# Designing a minibinder against orotate phosphoribosyltransferase

The target was orotate phosphoribosyltransferase from the Nitrospinae/Tectomicrobia group.

Target sequence: MSAVDPDWEKLRQLLLAKSYAKRKVVLVSGRESDFYVDCRQTTLHGEGARLVGRLFLGRVKASGARAVGGPTLGADPMITAIALTAALEGLDLPAFIIRKETKGHGMGNRIEGMGNLAPGMPVAIVEDVVTTAGSTLSAIEAAQGAKLEVVQVLCLVDREEGGRENLAARGFSLDALYTKTSLLEGRPA

Starting binder: NSDYYETEDERISAEELDDLIDAIKFALKTPGEAGAKALAVDMKVFNKLSKKLKEKVLKALAAQ

Co-folded model of the target and the binder:
Amino acid sequence: MSAVDPDWEKLRQLLLAKSYAKRKVVLVSGRESDFYVDCRQTTLHGEGARLVGRLFLGRVKASGARAVGGPTLGADPMITAIALTAALEGLDLPAFIIRKETKGHGMGNRIEGMGNLAPGMPVAIVEDVVTTAGSTLSAIEAAQGAKLEVVQVLCLVDREEGGRENLAARGFSLDALYTKTSLLEGRPA
Amino acid sequence: NSDYYETEDERISAEELDDLIDAIKFALKTPGEAGAKALAVDMKVFNKLSKKLKEKVLKALAAQ
């Protein structure tokens, strides 16, 4: 029997309550409502952070990644929750933050937390929301430039807007805790 | 709430527009069929943008 993790369903309900909005907007085309999710209303919620930490740590442990990082700001509460959950279980799993690339100062290291990492270290890249994955690919490039080995790409919500395909074209498989579809429809009992 | 752009057919945030620009850049430098498939996916999103936003994306790509 394949049972849904109760925490997966709890986090889904919290996302629906705090982060999901179906905005009724009449477009020029006459179409209604767009799917909108601001995951930070959940990832900055205490119960949300707890659930993210538990569910994502399980996936990170399965991959063999030794650190978790992601592009700021959306990933910041998530990677912190994962690292804290690992520490509470006695597992050393450092987090790192990937800053946005800035013109004019070009050669700067984009990674905060490098002092806890080592060259060649296998890492997971974490996002809150993936749309077309441009920021995710930029974050992966930054991690590789810092000599880290990206072995896993995770997100809280895949909006099913091409990001999975874009990552696959570069050899990365996206592991989404929710897609737009599963967030809205759930999983069969 | 994030900053966003109103389009003729949809809402798109400034972050989502930048994300699309970066996705297209990565597709263009990815060789072969994989790059072509990625670009086709990105162009589906691009084609839904208003004329004004399409021009903004094209200008950002040309600045490369």

Nothing here was measured at the bench; all structures and effects on binding are computed predictions.

## E10Q

The first mutant neutralized the binder's E10, a loop residue lying near the like charge of target D34. Predicted binding was essentially unchanged, and the starting design was kept. The pose shifted, leaving Q10 just grazing target L27, so that repulsion was probably not a major limitation.

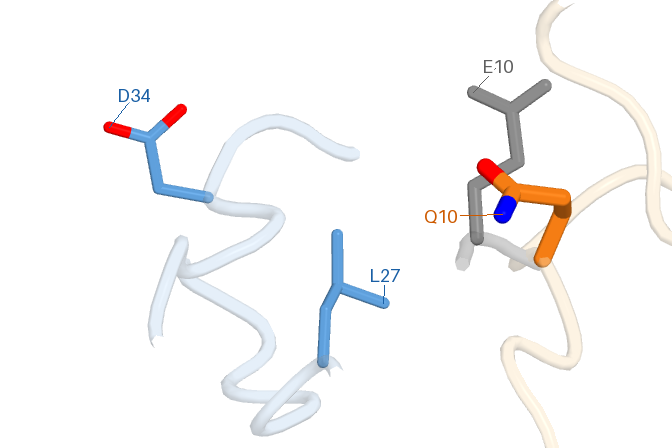
E10Q with target L27 and D34, showing the old side chain in gray, the new one in orange and target residues in blue. Here and below, any dashes link polar atoms that lie close in one sampled model; the text follows the consensus of the predictions, so the two can differ.

## F26D, A38Q and V41Y

Binder F26, in the first helix, lay against target L137, S138, E141 and R170. In the second helix, A38 brushed target N166 and A169, and V41 rested on G162 and E165. Replacing all three was predicted to destabilize the complex severely. No reliable pose emerged. An aspartate beside target E141 seemed a poor substitute for an aromatic ring, although the two bulkier residues could also have contributed.

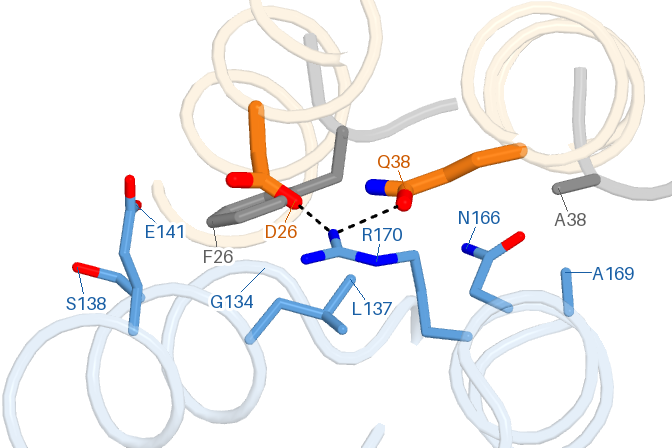
F26D and A38Q with target L137, S138, E141, N166, A169 and R170.

## R11E, V41A and D42N

This mutant reversed the charge of binder R11, which leaned on the similarly positive target R23. It also trimmed V41, over target G162 and E165, and neutralized D42, which hydrogen-bonded to target N166. The combination was expected to reduce affinity. Its placement was uncertain, so the effects of the individual substitutions could not be separated.

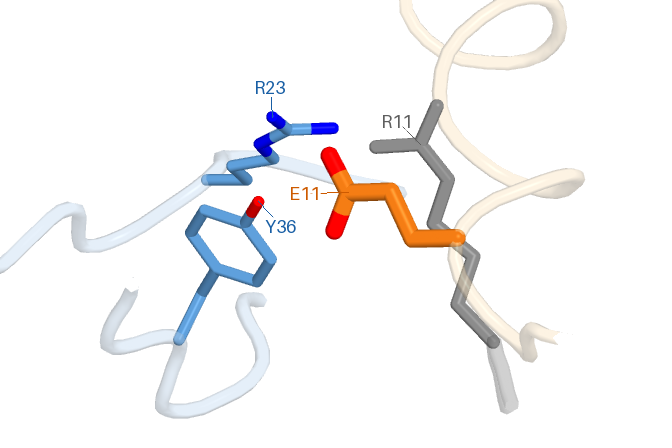
R11E, overlaid on the earlier pose, with target R23 and Y36.

## E6V, D22H and V45K

Binder E6, in the N-terminal strand, had no stable partner. D22 sat against target G134, and V45 only skimmed target T132 and E161. Together these substitutions were predicted to stabilize the complex greatly, and this mutant became the best design so far.

V6 now packed against target R23 and V25 and made backbone hydrogen bonds with K24 and V26. Binder Y4 also bonded to the K24 backbone, so the binder's strand had paired with a target strand. Nearby, binder E8 reached target L27, and R11 exchanged its repulsion with target R23 for a backbone hydrogen bond. H22 stayed on target G134, while K45 formed a salt bridge with target E161. Valine's preference for strands and the new charge pair both offered plausible explanations, but no substitution had been tested alone.

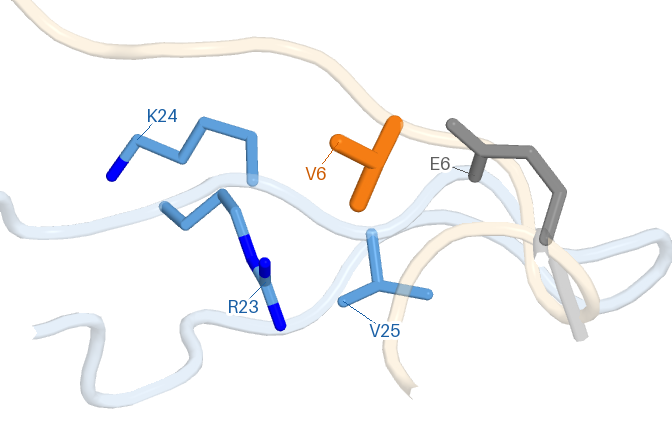
E6V with target R23, K24 and V25, the earlier binder overlaid on the mutant's pose.

## T7M

Binder T7, next along the strand, made only glancing contact with target V25 and V26. Methionine here was predicted to impair binding sharply. M7 found no lasting partner and the pose moved. Binder Y4 and V6 lost their backbone bonds to target K24, and Y5 lost its packing there, although L20 gained a backbone bond to target T132. The β-branched threonine may have mattered more for the strand's shape than for its own contacts.

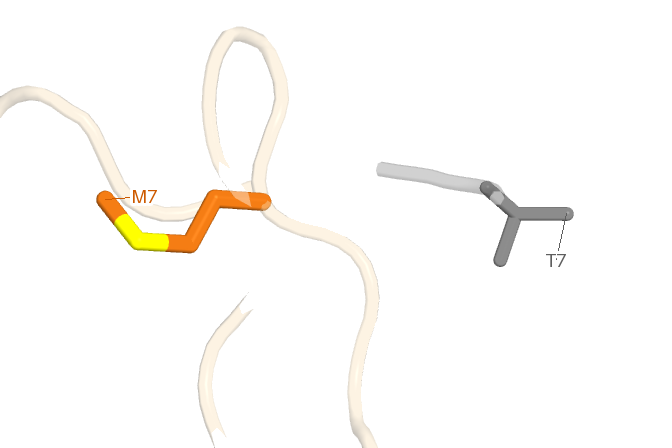
T7M, the earlier binder overlaid on the mutant's pose, with no target residue near enough to draw.

## Y4E, R11A and F26Q

Binder Y4 packed against target A21 and R23 and paired with K24. R11 now touched target R23 and V25 and formed salt bridges with E32 and D34, while F26 still covered the patch around target L137. A large loss of affinity was expected for the triple mutant, which could not be placed with confidence. Removing two aromatic rings and a charge partner probably weakened both the strand and helix contacts.

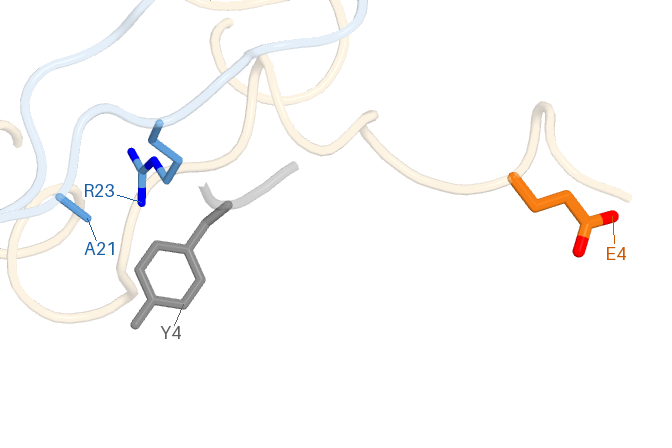
Y4E, overlaid on the earlier pose, with target A21 and R23.

## V6D

This substitution changed only binder V6, which lay on target R23 and V25 and paired with K24 and V26. The model predicted a much less stable complex. D6 held no consistent contact, and the neighbors let go too: binder Y4 and Y5 from target K24, and E8 from L27. Binder T30 gained packing on target A169, far from the strand. With both glutamate and aspartate failing to engage, position 6 appeared to need a hydrophobic, strand-favoring side chain.

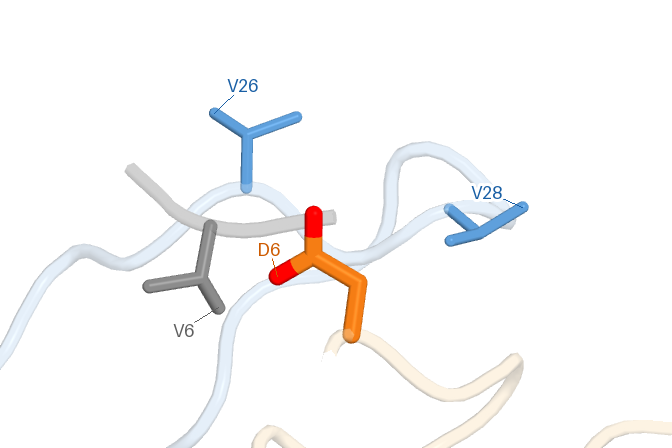
V6D with target V26 and V28, the earlier binder overlaid on the mutant's pose.

## E8Q, L20K and F26L

Binder E8 touched target L27, L20 rested on target T132, and F26 lay across target L137, S138, E141 and R170. These substitutions were predicted to impair binding heavily, and no dependable pose was found. A lysine replacing a packed leucine could have been costly, as could the missing ring, but this mutant did not distinguish between them.

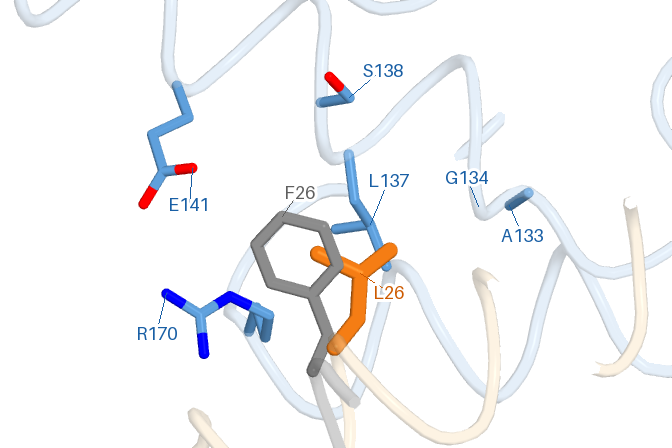
F26L, overlaid on the earlier pose, with target L137, S138, E141 and R170.

## Y5E, E16D and F26M

Binder Y5 packed against target K24. E16 lay on target T131 and formed a salt bridge with R159, close to the like charge of E161. Changing both, along with F26 on the target's L137 patch, was expected to reduce affinity drastically. The binding mode was unresolved. The shorter aspartate might have fallen short of target R159, while both aromatic contacts were altered at once.

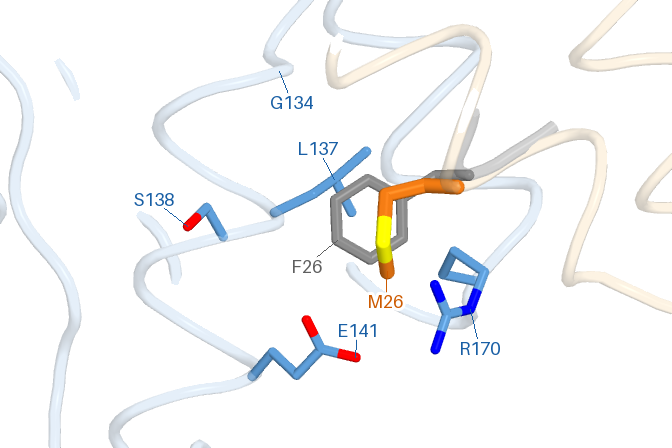
F26M with target G134, L137, S138, E141 and R170.

## A23E, K29G and D42L

Binder A23 sat against target T132, K29 had no persistent contact in this design, and D42 hydrogen-bonded to target N166. Strong destabilization was predicted, with no trustworthy pose. Each substitution had a possible cost: glutamate could crowd the space occupied by alanine, glycine tends to loosen helices, and a leucine side chain cannot hydrogen-bond.

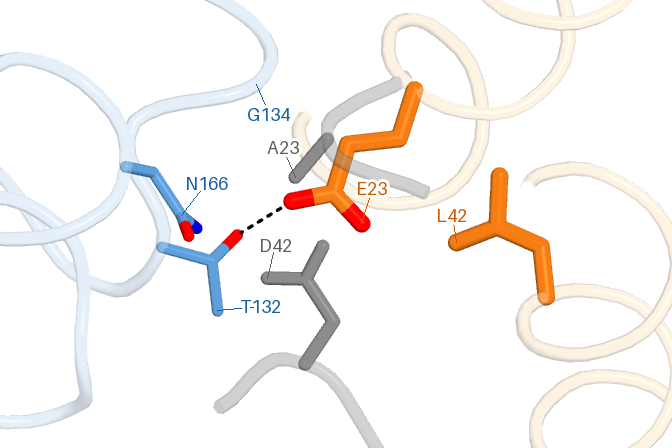
A23E and D42L with target T132, G134 and N166.

## V6D, R11I and E15I

Here the substitutions fell on binder V6 in the paired strand, R11 with its salt bridges to target E32 and D34, and E15, which formed one with target K100. Predicted binding was far weaker, and the model settled on no clear arrangement. V6D had been very damaging alone, so this said little about either isoleucine.

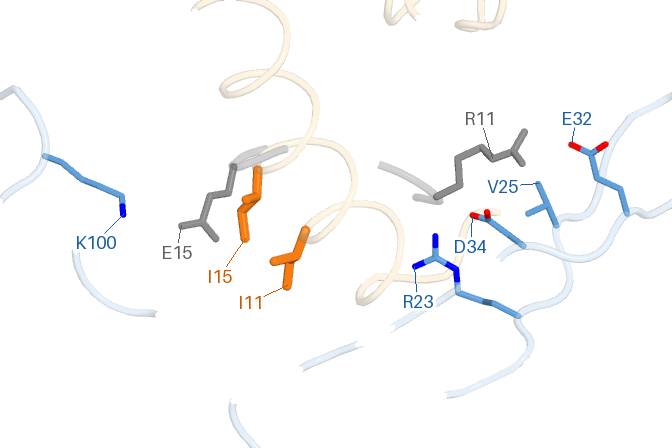
R11I and E15I, overlaid on the earlier pose, with target R23, V25, E32, D34 and K100.

## F26L

This time binder F26, against target L137, S138, E141 and R170, was changed by itself. Leucine was predicted to destabilize the complex markedly, leaving no credible pose. Hydrophobicity alone was apparently insufficient, and the broad, flat ring probably covered this helical surface in a way leucine could not. This substitution could also have accounted for the result with E8Q and L20K.

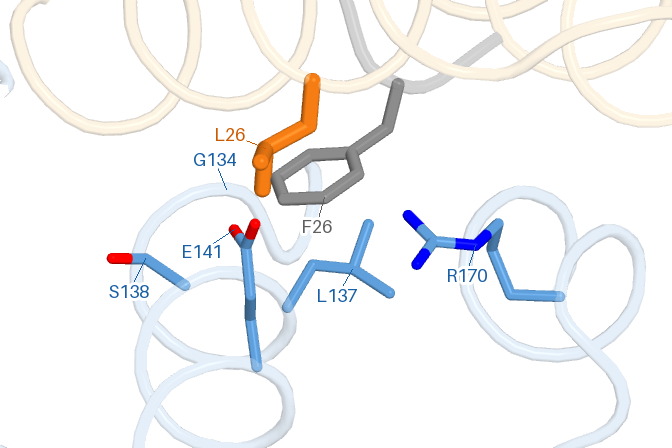
F26L with target G134, L137, S138, E141 and R170.

## D42N

Binder D42, hydrogen-bonded to target N166, was replaced with its neutral amide. This was expected to enhance affinity, and the mutant became the best design so far. N42 kept the bond to N166. Elsewhere, binder L20 gained a backbone bond to target T132, and K29 came near the like charge of target R170.

The contacts did not fully explain the gain, but shedding a negative charge near target E161 and E165 may have helped. The earlier mutant combining D42N with R11E and V41A had given no sign of this benefit.

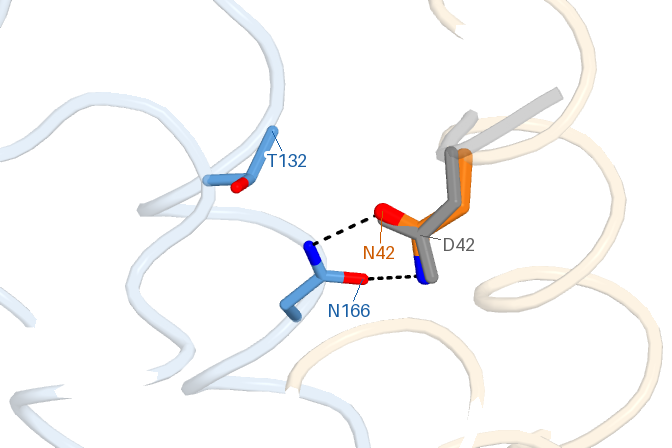
D42N with target T132 and N166.

## D19K, A23G and F26Y

Binder D19 hydrogen-bonded to target T131, T132 and S135 and to the backbone from T132 through S135, where a loop enters a helix. Binder A23 touched target T132, and F26 lay on target L137, S138 and E141. The mutant was predicted to impair binding profoundly and had no well-defined pose. Backbone amides at the start of a helix suit a carboxylate, making lysine a likely mismatch, though the other substitutions may have shared responsibility.

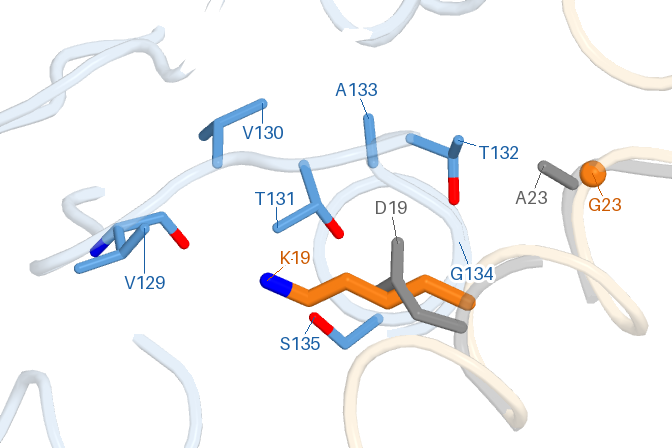
D19K and A23G, overlaid on the earlier pose, with target T131, T132, A133, G134 and S135.

## D3N, F26M and A34K

Binder D3 formed a salt bridge with target K24, F26 covered the target's L137 patch, and A34 rested on target A169. Expected affinity fell steeply, and the binder's position was uncertain. The lost charge pair, the missing ring and a long lysine at a close contact between alanines were all possible causes.

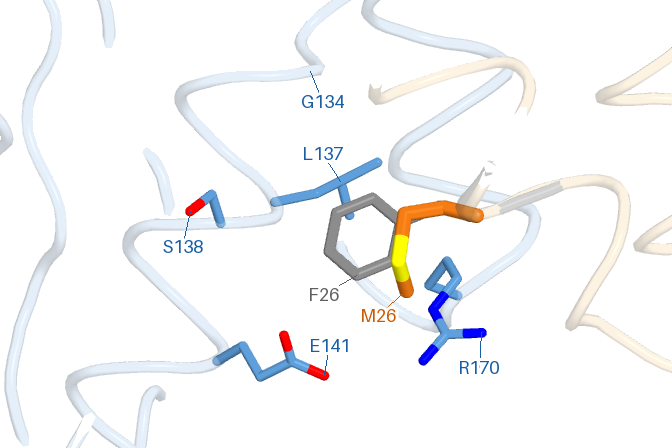
F26M, overlaid on the earlier pose, with target L137, S138, E141 and R170.

## Y4D, T7F and H22Y

Binder Y4 lay on target R23 and paired with K24, while T7 brushed target V25 and V26. H22 packed against target G134 and by now also hydrogen-bonded to E101. The substitutions were predicted to destabilize the complex.

Y22 preserved both histidine contacts, and F7 reached target L27. However, D4 disengaged, and binder V6 lost its packing on target R23 and V25 and its backbone bond to K24. The cost therefore probably arose in the strand, echoing T7M.

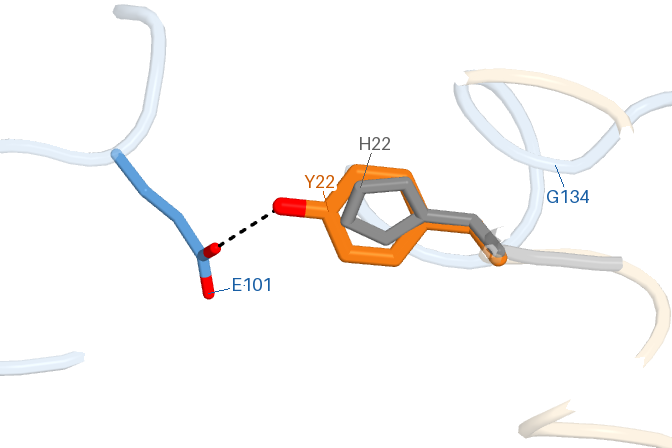
H22Y with target E101 and G134.

## H22P, F26D and N42D

Binder H22 contacted target E101 and G134, F26 lay on target L137, S138 and E141, and N42 bonded to target N166. A major loss of binding was predicted, without a convincing pose. Proline probably disturbed the first helix, aspartate replaced the ring, and N42D undid an earlier gain.

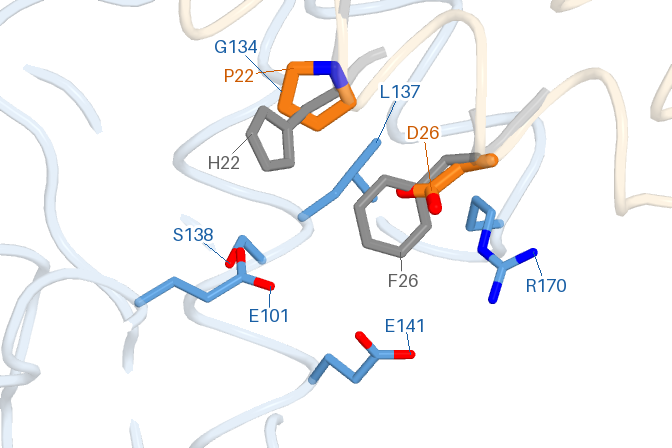
F26D and H22P, overlaid on the earlier pose, with target E101, G134, L137, S138, E141 and R170.

## What the target wants from a binder

The best design overall carried E6V, D22H, V45K and D42N. It had a confidently modelled interface and was predicted to bind far better than the starting design.

Final binder: NSDYYVTEDERISAEELDDLIHAIKFALKTPGEAGAKALAVNMKKFNKLSKKLKEKVLKALAAQ

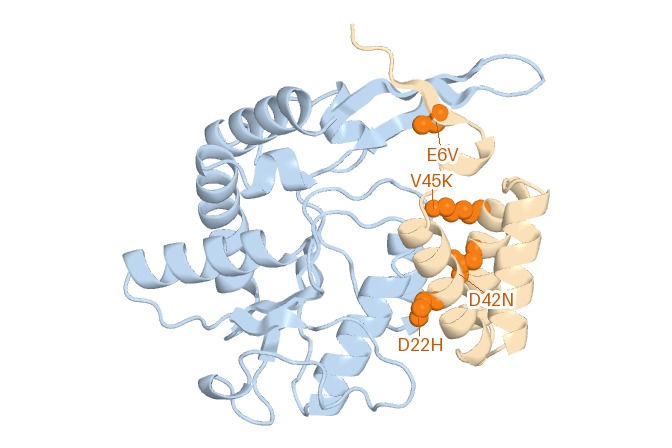
The final complex, with the target pale blue, the binder pale orange and side chains differing from the start as orange spheres.

The predictions favored a binder strand paired with target K24 through V26, with valine at position 6 and threonine at 7. Acidic residues at 6 and bulky ones at 7 went with poorer pairing. Binder D3, Y4, Y5 and R11 added charge pairs and packing around it, though none was tested alone.

In the first helix, the predictions favored phenylalanine at 26 against target L137, S138 and E141. Every mutant that replaced it fared far worse, although only leucine was tried in isolation. The modelled contacts also supported keeping binder D19's carboxylate at target T131 through S135, E16 opposite target R159, and L20 and a small A23 against target T132. Histidine and tyrosine at 22 both reached target E101.

In the second helix, the predictions favored a neutral amide at 42 facing target N166, and the best design placed lysine at 45 opposite target E161. The clearest things to avoid were disturbing the paired strand, removing the ring at 26 and restoring the negative charge at 42.